# Mutating a nanobody against a Bacillales helix-turn-helix protein

The target is a helix-turn-helix domain-containing protein from Bacillales, or possibly one domain of it.

Target sequence: MSKNYSFNSKEDFIKLVQTEILTSSEVLEELQISRQSLNSLVKRGKLVPIKELPRDRMFLREDVEARKEAAKELHAKYRPYDE

Starting nanobody (VHH), numbered sequentially along the chain: EVQLVESGGGVVQPGGSLRLSCAASGFTFSNFAMYWYRQAAGIERELIASIFTSGITLYVDSVKGRFTISRDNSENTMYLQMNSLRAEDTGLYYCARKNGRGFPLAGEDLDDYYYWGQGTLVTVSS

Backbone model:
């Protein structure tokens, strides 16, 4: 747990927000899944949002990328012909 | 499988320099933020530097200006250049990647949220 981060500038902070925080729609595109599938991942704790909104969620890019890596391994291992 | 292997630790005098490396494999390195942590005896691991895929870096205040994190995506390697080393920098240095379980809440164990290397020992002594 870190308590004292230092940014070089406000612009770097804004750029990090823009690149590192994803909305639900962005996650659907990144993972190539339906909204129903995203809802299932969240319900099962396989992808954890950092913020819930009335009609949206926000996620960390690194969690989404980790999910993408996990999906590659699962697909290769258990569904080799599911193309 | 995700593997992270640190190297470059050693014994140096105060004011000296070391360059640590973290060789990564088992994932698409360029898609992930990477982190350096350190651990002194009797203290929990401390995040000291972060590097994001955008190239933006963050440092804790105690190392800012002395340490530089960098990465070479073509070599799947992250670096930590440590200058002006002090006795309090002594410890085991780890590279880390988040494992996708979200962010630890207060009181949760950081170790459960990252993949870790084995660590490389840095000793700063006169």
């Amino acid at each position: 747990m870190s308590k004292n981060y230092s940014f070089n500038s406000k612009e770097d902070f804004i750029k990090l927000v823009q690149t590192e925080i994803l909305t639900s729609s962005e996650v659907l595109e990144e993972l190539q899944i339906s909204r129903q599938s995203l809802n299932s991942l969240v319900k099962r704790g396989k992808l954890v949002p950092i913020k819930e909104l009335p009609r949206d969620r926000m996620f960390l890019r690194e969690d989404v990328e980790a999910r993408k890596e996990a999906a590659k391994e699962l697909h290769a291992k258990y569904r080799p012909y599911d193309e | 499988e995700v593997q992270l292997v640190e190297s470059g630790g050693g014994v140096v005098q105060p004011g000296g320099s070391l360059r640590l490396s973290c060789a990564a494999s088992g994932f698409t390195f360029s898609n992930f933020a990477m982190y350096w942590y350190r651990q002194a005896a009797g203290i929990e691991r401390e995040l000291i530097a972060s590097i994001f895929t955008s190239g933006i870096t963050l440092y804790v205040d105690s190392v800012k200006g002395r340490f530089t994190i960098s990465r070479d995506n073509s070599e799947n390697t992250m670096y930590l250049q440590m200058n002006s080393l002090r006795a309090e920098d002594t410890g085991l240095y780890y590279c880390a990647r988040k494992n996708g379980r979200g962010f630890p809440l207060a009181g949760e164990d950081l170790d459960d949220y990252y993949y870790w290397g084995q660590g490389t020992l840095v000793t700063v002594s006169s």

Every structure and binding outcome described here comes from computational prediction, not from measurement.

## 1. F27K/N31E

With F27K/N31E, the binder is predicted to hold the target far more loosely. In the starting design, Phe27 of the CDR1 loop grazes target Glu69, and binder Asn31 rests against target Glu65. The mutant has no reliably modelled position on the target. A glutamate beside Glu65 plausibly brings charge repulsion, although the loss of the ring at position 27 could also contribute. The starting design remains the parent sequence.

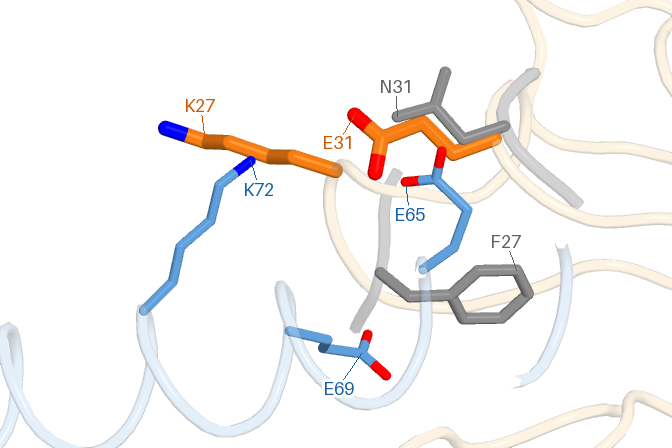
N31E and F27K near target Glu65, Glu69 and Lys72, with old side chains in gray, new ones in orange and target residues in blue. In every panel, a dashed line is a polar contact in that particular model; a bond that most other predictions lack is treated as absent in the text.

## 2. F103I

Once F103I is introduced, the binder is expected to bind about as before. Phe103, in CDR3, has no consistent partner, whereas isoleucine lies against target Ile50 and Leu60. Binder Ala33 and Tyr35 also settle against target Glu62. The added contacts bring no evident benefit, and the parent sequence keeps Phe103.

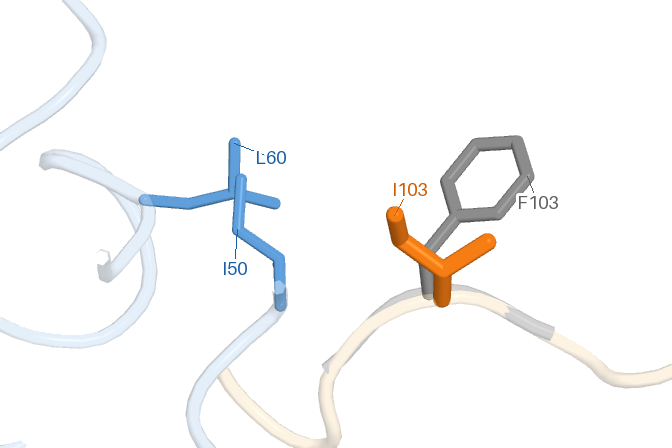
F103I with target Ile50 and Leu60.

## 3. F32Y/G102H

Mutant F32Y/G102H is computed to be strongly affinity-lowering. Phe32 of CDR1 normally covers Glu65, Ala66 and Glu69 on a target helix, while Gly102 of CDR3 just reaches target Val48 and Asp63. No dependable complex emerges for the mutant. The added hydroxyl may fit poorly against the helix, or histidine may suit its surroundings badly, but the effects cannot be separated. Neither mutation is kept.

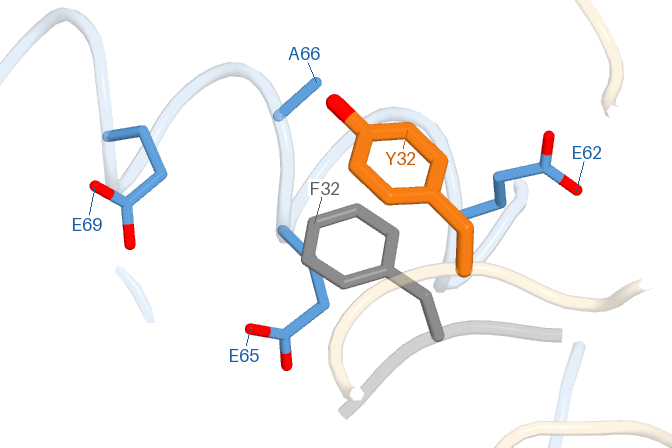
F32Y with target Glu62, Glu65, Ala66 and Glu69.

## 4. N31R/K98R

The predicted effect of N31R/K98R is favorable for binding. Arg31 in CDR1 preserves the contact with target Glu65 and adds a salt bridge to it, despite the nearby positive charge of target Lys68. In CDR3, Lys98 simply lies against target Glu62, whereas Arg98 also forms salt bridges with Glu62 and Asp63.

Arginine's long reach and broad guanidinium group seem well suited to this acidic surface, though neither mutation can be credited alone. Binder Ala33 and Tyr35 gain packing against target Glu62, while binder Tyr59 and Asp61 lose their hydrogen bonds to target Ser6. Both mutations enter the parent sequence.

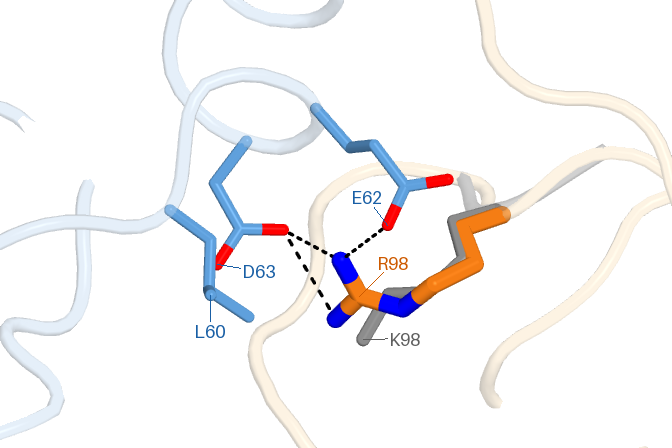
K98R with target Leu60, Glu62 and Asp63.

## 5. N99D/G102M

In the model, N99D/G102M strongly disfavors complex formation. Position 99 of CDR3 only brushes target Ala66, before and after. Met102 makes fuller contact with target Val48 than glycine does, and binder Thr53 gains a hydrogen bond to target Glu20. These contacts do not explain the loss. One possibility is that Asp99 brings an unwelcome negative charge toward the acidic helix. The parent sequence is unchanged.

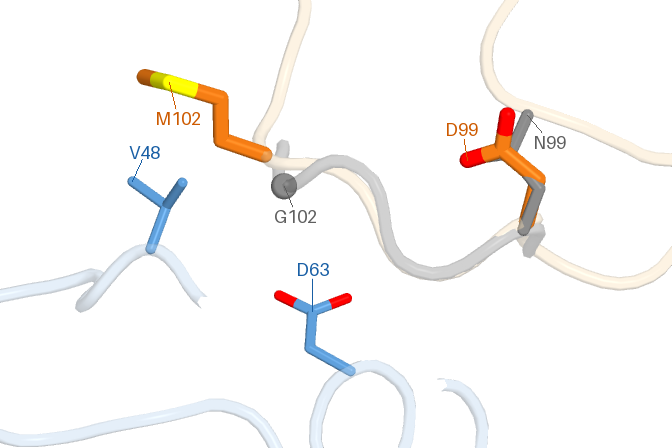
G102M and N99D with target Val48 and Asp63.

## 6. R31Y

R31Y in the binder is expected to lower affinity for the target. Tyrosine still leans on target Glu65 but cannot form the salt bridge. The like-charge pairing with target Lys68 disappears, and binder Tyr59 and Asp61 regain their hydrogen bonds to target Ser6, yet these changes do not compensate. The charge pair with Glu65 therefore appears valuable in itself, and Arg31 stays.

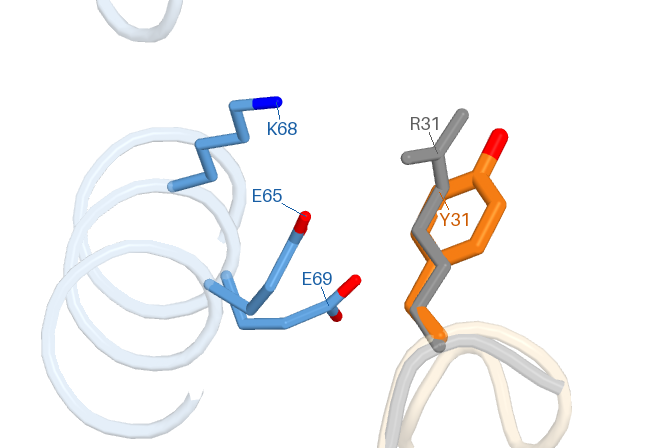
R31Y with target Glu65, Lys68 and Glu69.

## 7. F52Y/I56H

With F52Y/I56H, the binder is predicted to attach much more weakly. Both positions lie in CDR2 and face another helical stretch of the target: Phe52 meets its Leu16 and Glu20, and Ile56 its Asp12, Lys15 and Leu16. The mutant cannot be placed with confidence. Both mutations add polarity around Leu16 and may spoil nonpolar packing there, but this pair alone does not show which is responsible. It is set aside.

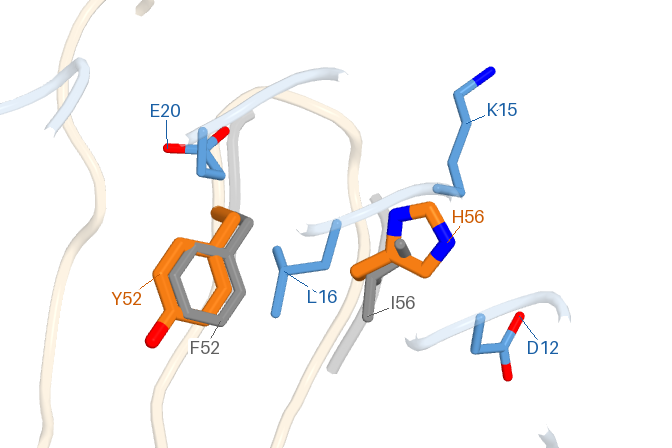
I56H and F52Y with target Asp12, Lys15, Leu16 and Glu20.

## 8. Y35N/Y59P

Once Y35N/Y59P is introduced, modelled binding becomes far looser. Binder Tyr35 normally touches and hydrogen-bonds to target Glu62, while binder Tyr59 skims target Asn4, Tyr5 and Ser6. The mutant yields no trustworthy arrangement of the two proteins. Asparagine may be too short to reach Glu62, and proline, which lacks a backbone amide hydrogen, may distort the end of CDR2. Neither is carried forward.

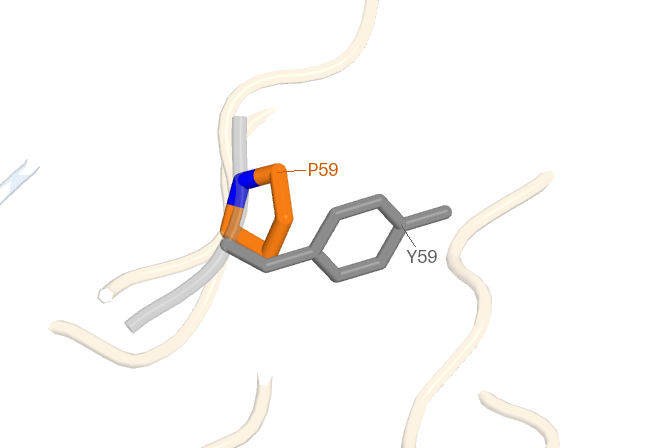
Y59P, with no target residue close enough to be drawn.

## 9. F52Y/I56V

Mutant F52Y/I56V is computed to be affinity-preserving. Tyr52 retains the contacts with target Leu16 and Glu20, and Val56 retains those of isoleucine while also meeting target Phe7. Binder Ser54 gains packing and a backbone hydrogen bond with target Lys15, and the backbones of binder Tyr59 and target Ser6 pair again.

Since tyrosine is tolerated here, His56 becomes the likelier cause of the loss in mutant 7. The parent sequence stays as it is.

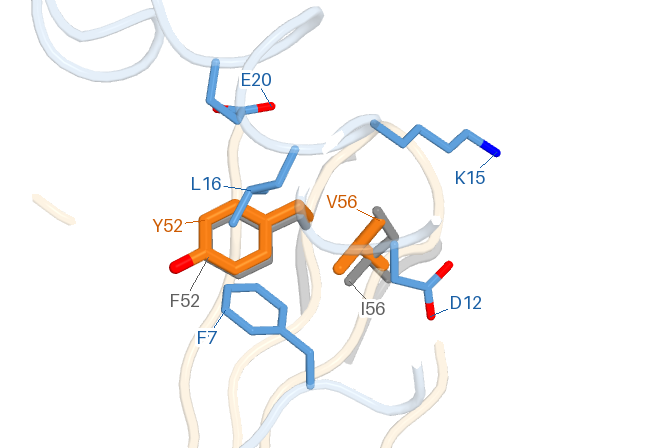
I56V and F52Y with target Phe7, Asp12, Lys15, Leu16 and Glu20.

## 10. I56E/Y59R

The predicted effect of I56E/Y59R is highly unfavorable for binding. Ile56 fits against target Asp12, Lys15 and Leu16 in the parent sequence, but no convincing binding mode is found for the mutant. A carboxylate there could repel Asp12 and would be costly to bury beside Leu16. Arg59 replaces a residue in only light contact with the target's N-terminal loop, and its share is unknown. Both mutations are dropped.

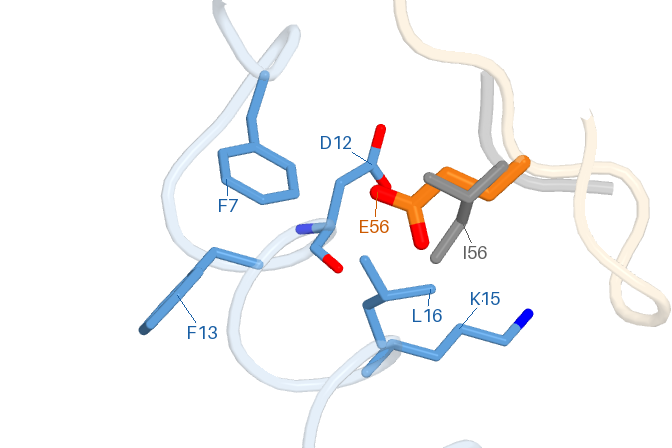
I56E, with the mutant laid onto the parent sequence's pose, beside target Phe7, Asp12, Phe13, Lys15 and Leu16.

## 11. I56V

I56V in the binder is expected to leave affinity essentially intact. Valine, smaller by a methylene group, still meets target Asp12, Lys15 and Leu16. As in mutant 9, binder Ser54 engages target Lys15, and binder Tyr59 recovers its backbone hydrogen bond with target Ser6. Either branched nonpolar residue seems to serve, and the parent sequence retains Ile56.

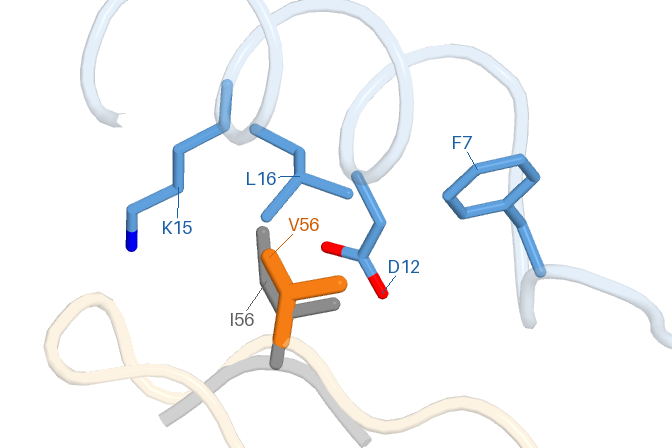
I56V with target Phe7, Asp12, Lys15 and Leu16.

## 12. L58I

With L58I, the binder is predicted to grip the target more tightly. Leu58 of CDR2 contacts Phe7 in the target's N-terminal loop, whereas isoleucine contacts both Tyr5 and Phe7. The hydrogen bonds from binder Tyr59 and Asp61 to target Ser6 also return. The two side chains are isomers, so the gain probably comes from shape: branching nearer the backbone may fit the aromatic rings better and steady an extended chain. Ile58 joins the parent sequence.

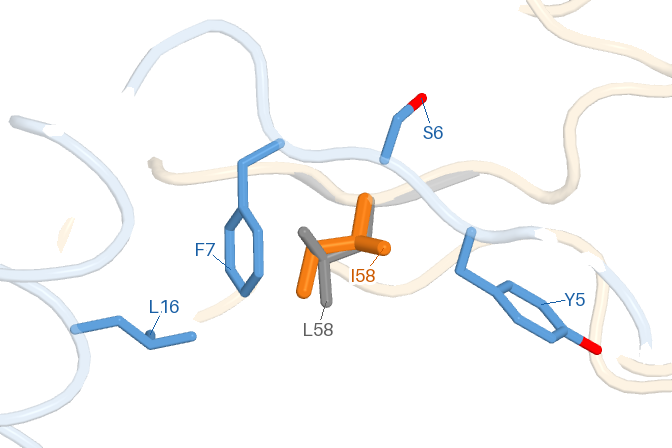
L58I with target Tyr5, Ser6, Phe7 and Leu16.

## 13. F27M/Y35R

Once F27M/Y35R is introduced, the binder is expected to bind more loosely. Phe27 now rests against target Glu69, which methionine scarcely reaches, and binder Thr28 loses its hydrogen bonds to target Glu69 and Lys72. Arg35 trades tyrosine's packing and hydrogen bond with target Glu62 for a salt bridge, and binder Arg97 gains a salt bridge to target Glu69. The new charge pairs apparently do not repay the lost fit of CDR1, and the mutant is not kept.

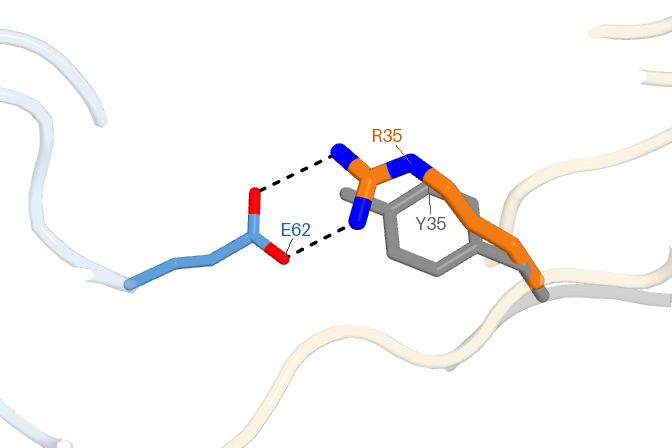
Y35R with target Glu62.

## 14. S54V

In the model, S54V leaves complex formation largely unaffected. Ser54 of CDR2 sits at the fringe of target Lys15, Leu16 and Thr19, and valine makes firmer contact with Lys15 and Thr19. The extra nonpolar surface seems to count for little here, so serine remains.

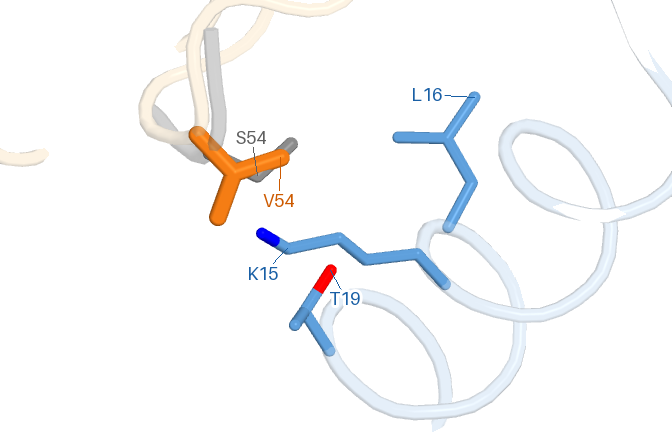
S54V with target Lys15, Leu16 and Thr19.

## 15. R98Y

Mutant R98Y is computed to be sharply affinity-lowering. Tyrosine lies against target Glu62 and Asp63 and hydrogen-bonds to Asp63, but arginine's salt bridges vanish, as does the contact of binder Ala33 with Glu62. Because a neutral residue reaches the same partners and fares much worse, positive charge is probably what this site rewards. Arg98 is retained.

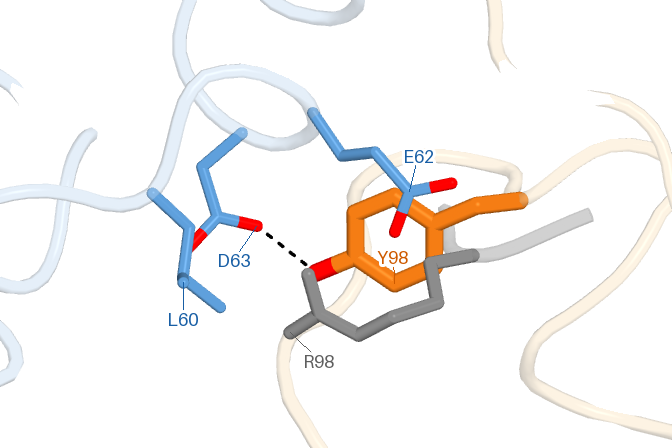
R98Y with target Leu60, Glu62 and Asp63.

## 16. R97M

The predicted effect of R97M is very unfavorable for binding. Arg97 of CDR3 only grazes target Ala66, and methionine has no persistent partner, so direct contacts do not account for so large a loss. Binder Phe103, which touches target Leu60 in this parent sequence, loses that contact. Arg97 may support the shape of CDR3 or supply positive charge near the acidic helix, and it stays.

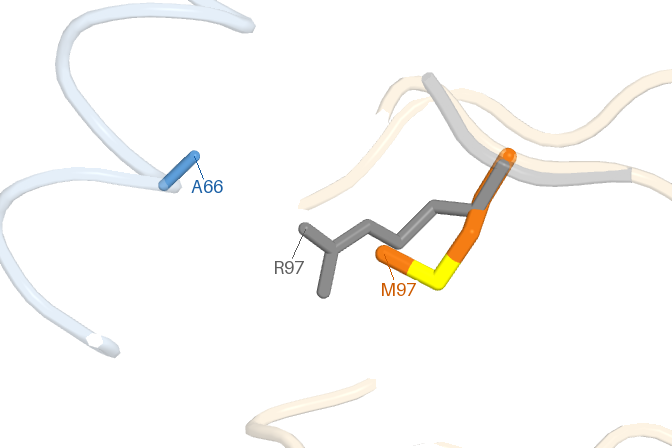
R97M with target Ala66.

## 17. F52N

F52N is modelled as strongly disfavoring complex formation. Asparagine still touches target Leu16 and Glu20 and even adds a hydrogen bond to Glu20. Farther away, binder Thr28 loses its backbone hydrogen bond to target Glu69 and its bond to target Lys72, while binder Lys64 touches target Ser6 without hydrogen-bonding to it any longer. Given the tolerance of tyrosine in mutant 9, position 52 appears to need a broad ring that a small amide cannot replace. Phe52 is kept.

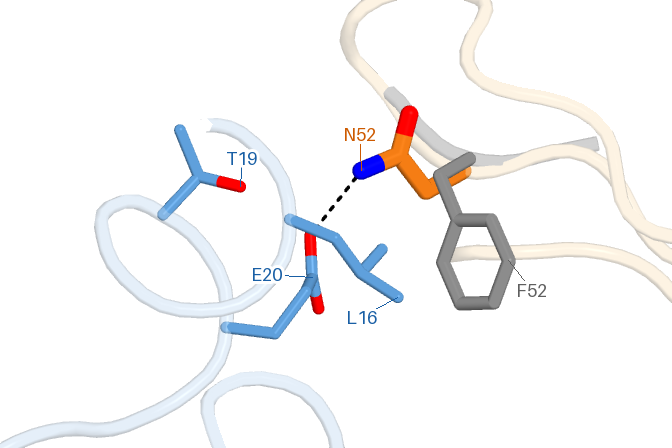
F52N with target Leu16, Thr19 and Glu20.

## 18. Y35V/S54E

Y35V/S54E in the binder is expected to lower affinity greatly. The mutant has no credible modelled placement on the target. Valine cannot reproduce the hydrogen bond of Tyr35 to target Glu62, and Glu54 brings negative charge toward the helix bearing target Glu20. Either could matter. Mutants 8 and 13 also replace Tyr35 and lose predicted affinity, but each likewise carries a second mutation. The parent sequence stands.

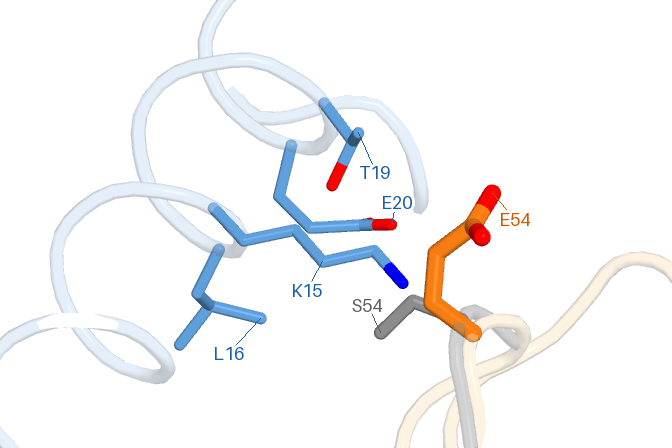
S54E with target Lys15, Leu16, Thr19 and Glu20.

## 19. I56V/G102R

With I56V/G102R, the binder is predicted to bind more tightly. Val56 keeps the contacts with target Asp12, Lys15 and Leu16, and Arg102 lies against target Val48, which glycine hardly reaches. Binder Ser54 gains a backbone hydrogen bond to target Lys15 and packing against Lys15 and Thr19.

I56V alone is neutral in mutant 11, which points toward Arg102 or the combination, although that comparison predates Ile58. Positive charge may complement the nearby acidic surface, but Arg102 shows no salt bridge. Both mutations are carried forward.

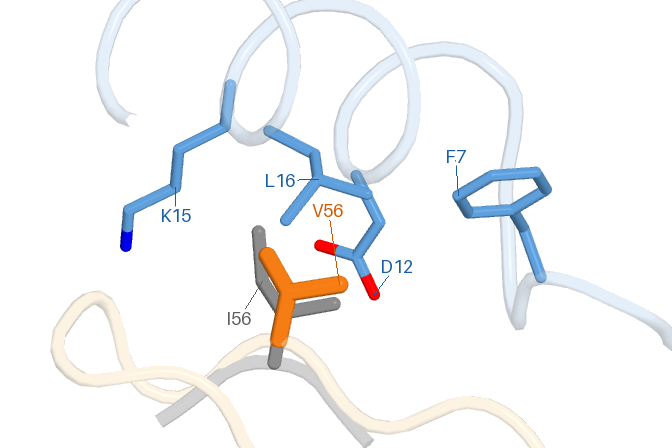
I56V with target Phe7, Asp12, Lys15 and Leu16.

## The final design and what the target wants

The best design overall is N31R/I56V/L58I/K98R/G102R. It is predicted to bind far better than the starting nanobody, and its interface is modelled with confidence.

Final sequence: EVQLVESGGGVVQPGGSLRLSCAASGFTFSRFAMYWYRQAAGIERELIASIFTSGVTIYVDSVKGRFTISRDNSENTMYLQMNSLRAEDTGLYYCARRNGRRFPLAGEDLDDYYYWGQGTLVTVSS

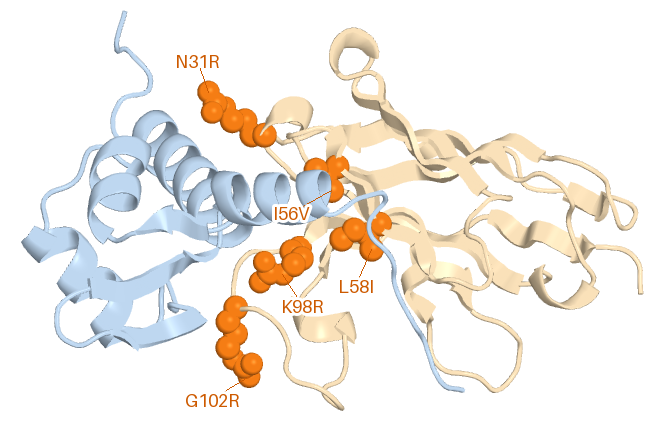
The whole final complex, with the target in pale blue, the binder in pale orange and side chains that differ from the start as orange spheres.

Along the target's acidic helix, from Glu62 to Glu69, the predictions favor well-placed positive charge surrounded by aromatic packing. Binder Arg31 pairs with target Glu65, and binder Arg98 with target Glu62 and Asp63. The binder's Phe27, Phe32 and Tyr35 supply the rings and Thr28 adds hydrogen bonds, although none of these is tested alone. Arg97 is favored despite little direct contact, and Arg102 is favored together with Val56.

Around target Leu16, the predictions favor an aromatic residue at binder position 52 and a branched nonpolar one, isoleucine or valine, at 56. Against target Tyr5 and Phe7, they prefer isoleucine to leucine at binder position 58, next to the backbone pairing of binder Tyr59 with target Ser6.

The predictions argue against replacing the binder's arginines at 31, 97 or 98 with neutral residues, or its ring at 52 with a small polar group. Less certainly, since the evidence comes from paired mutations, they argue against acidic residues at 31, 54, 56 or 99, histidine at 56, and the loss of Tyr35. Extra contact alone, as with Val54 or Ile103, brings no predicted gain.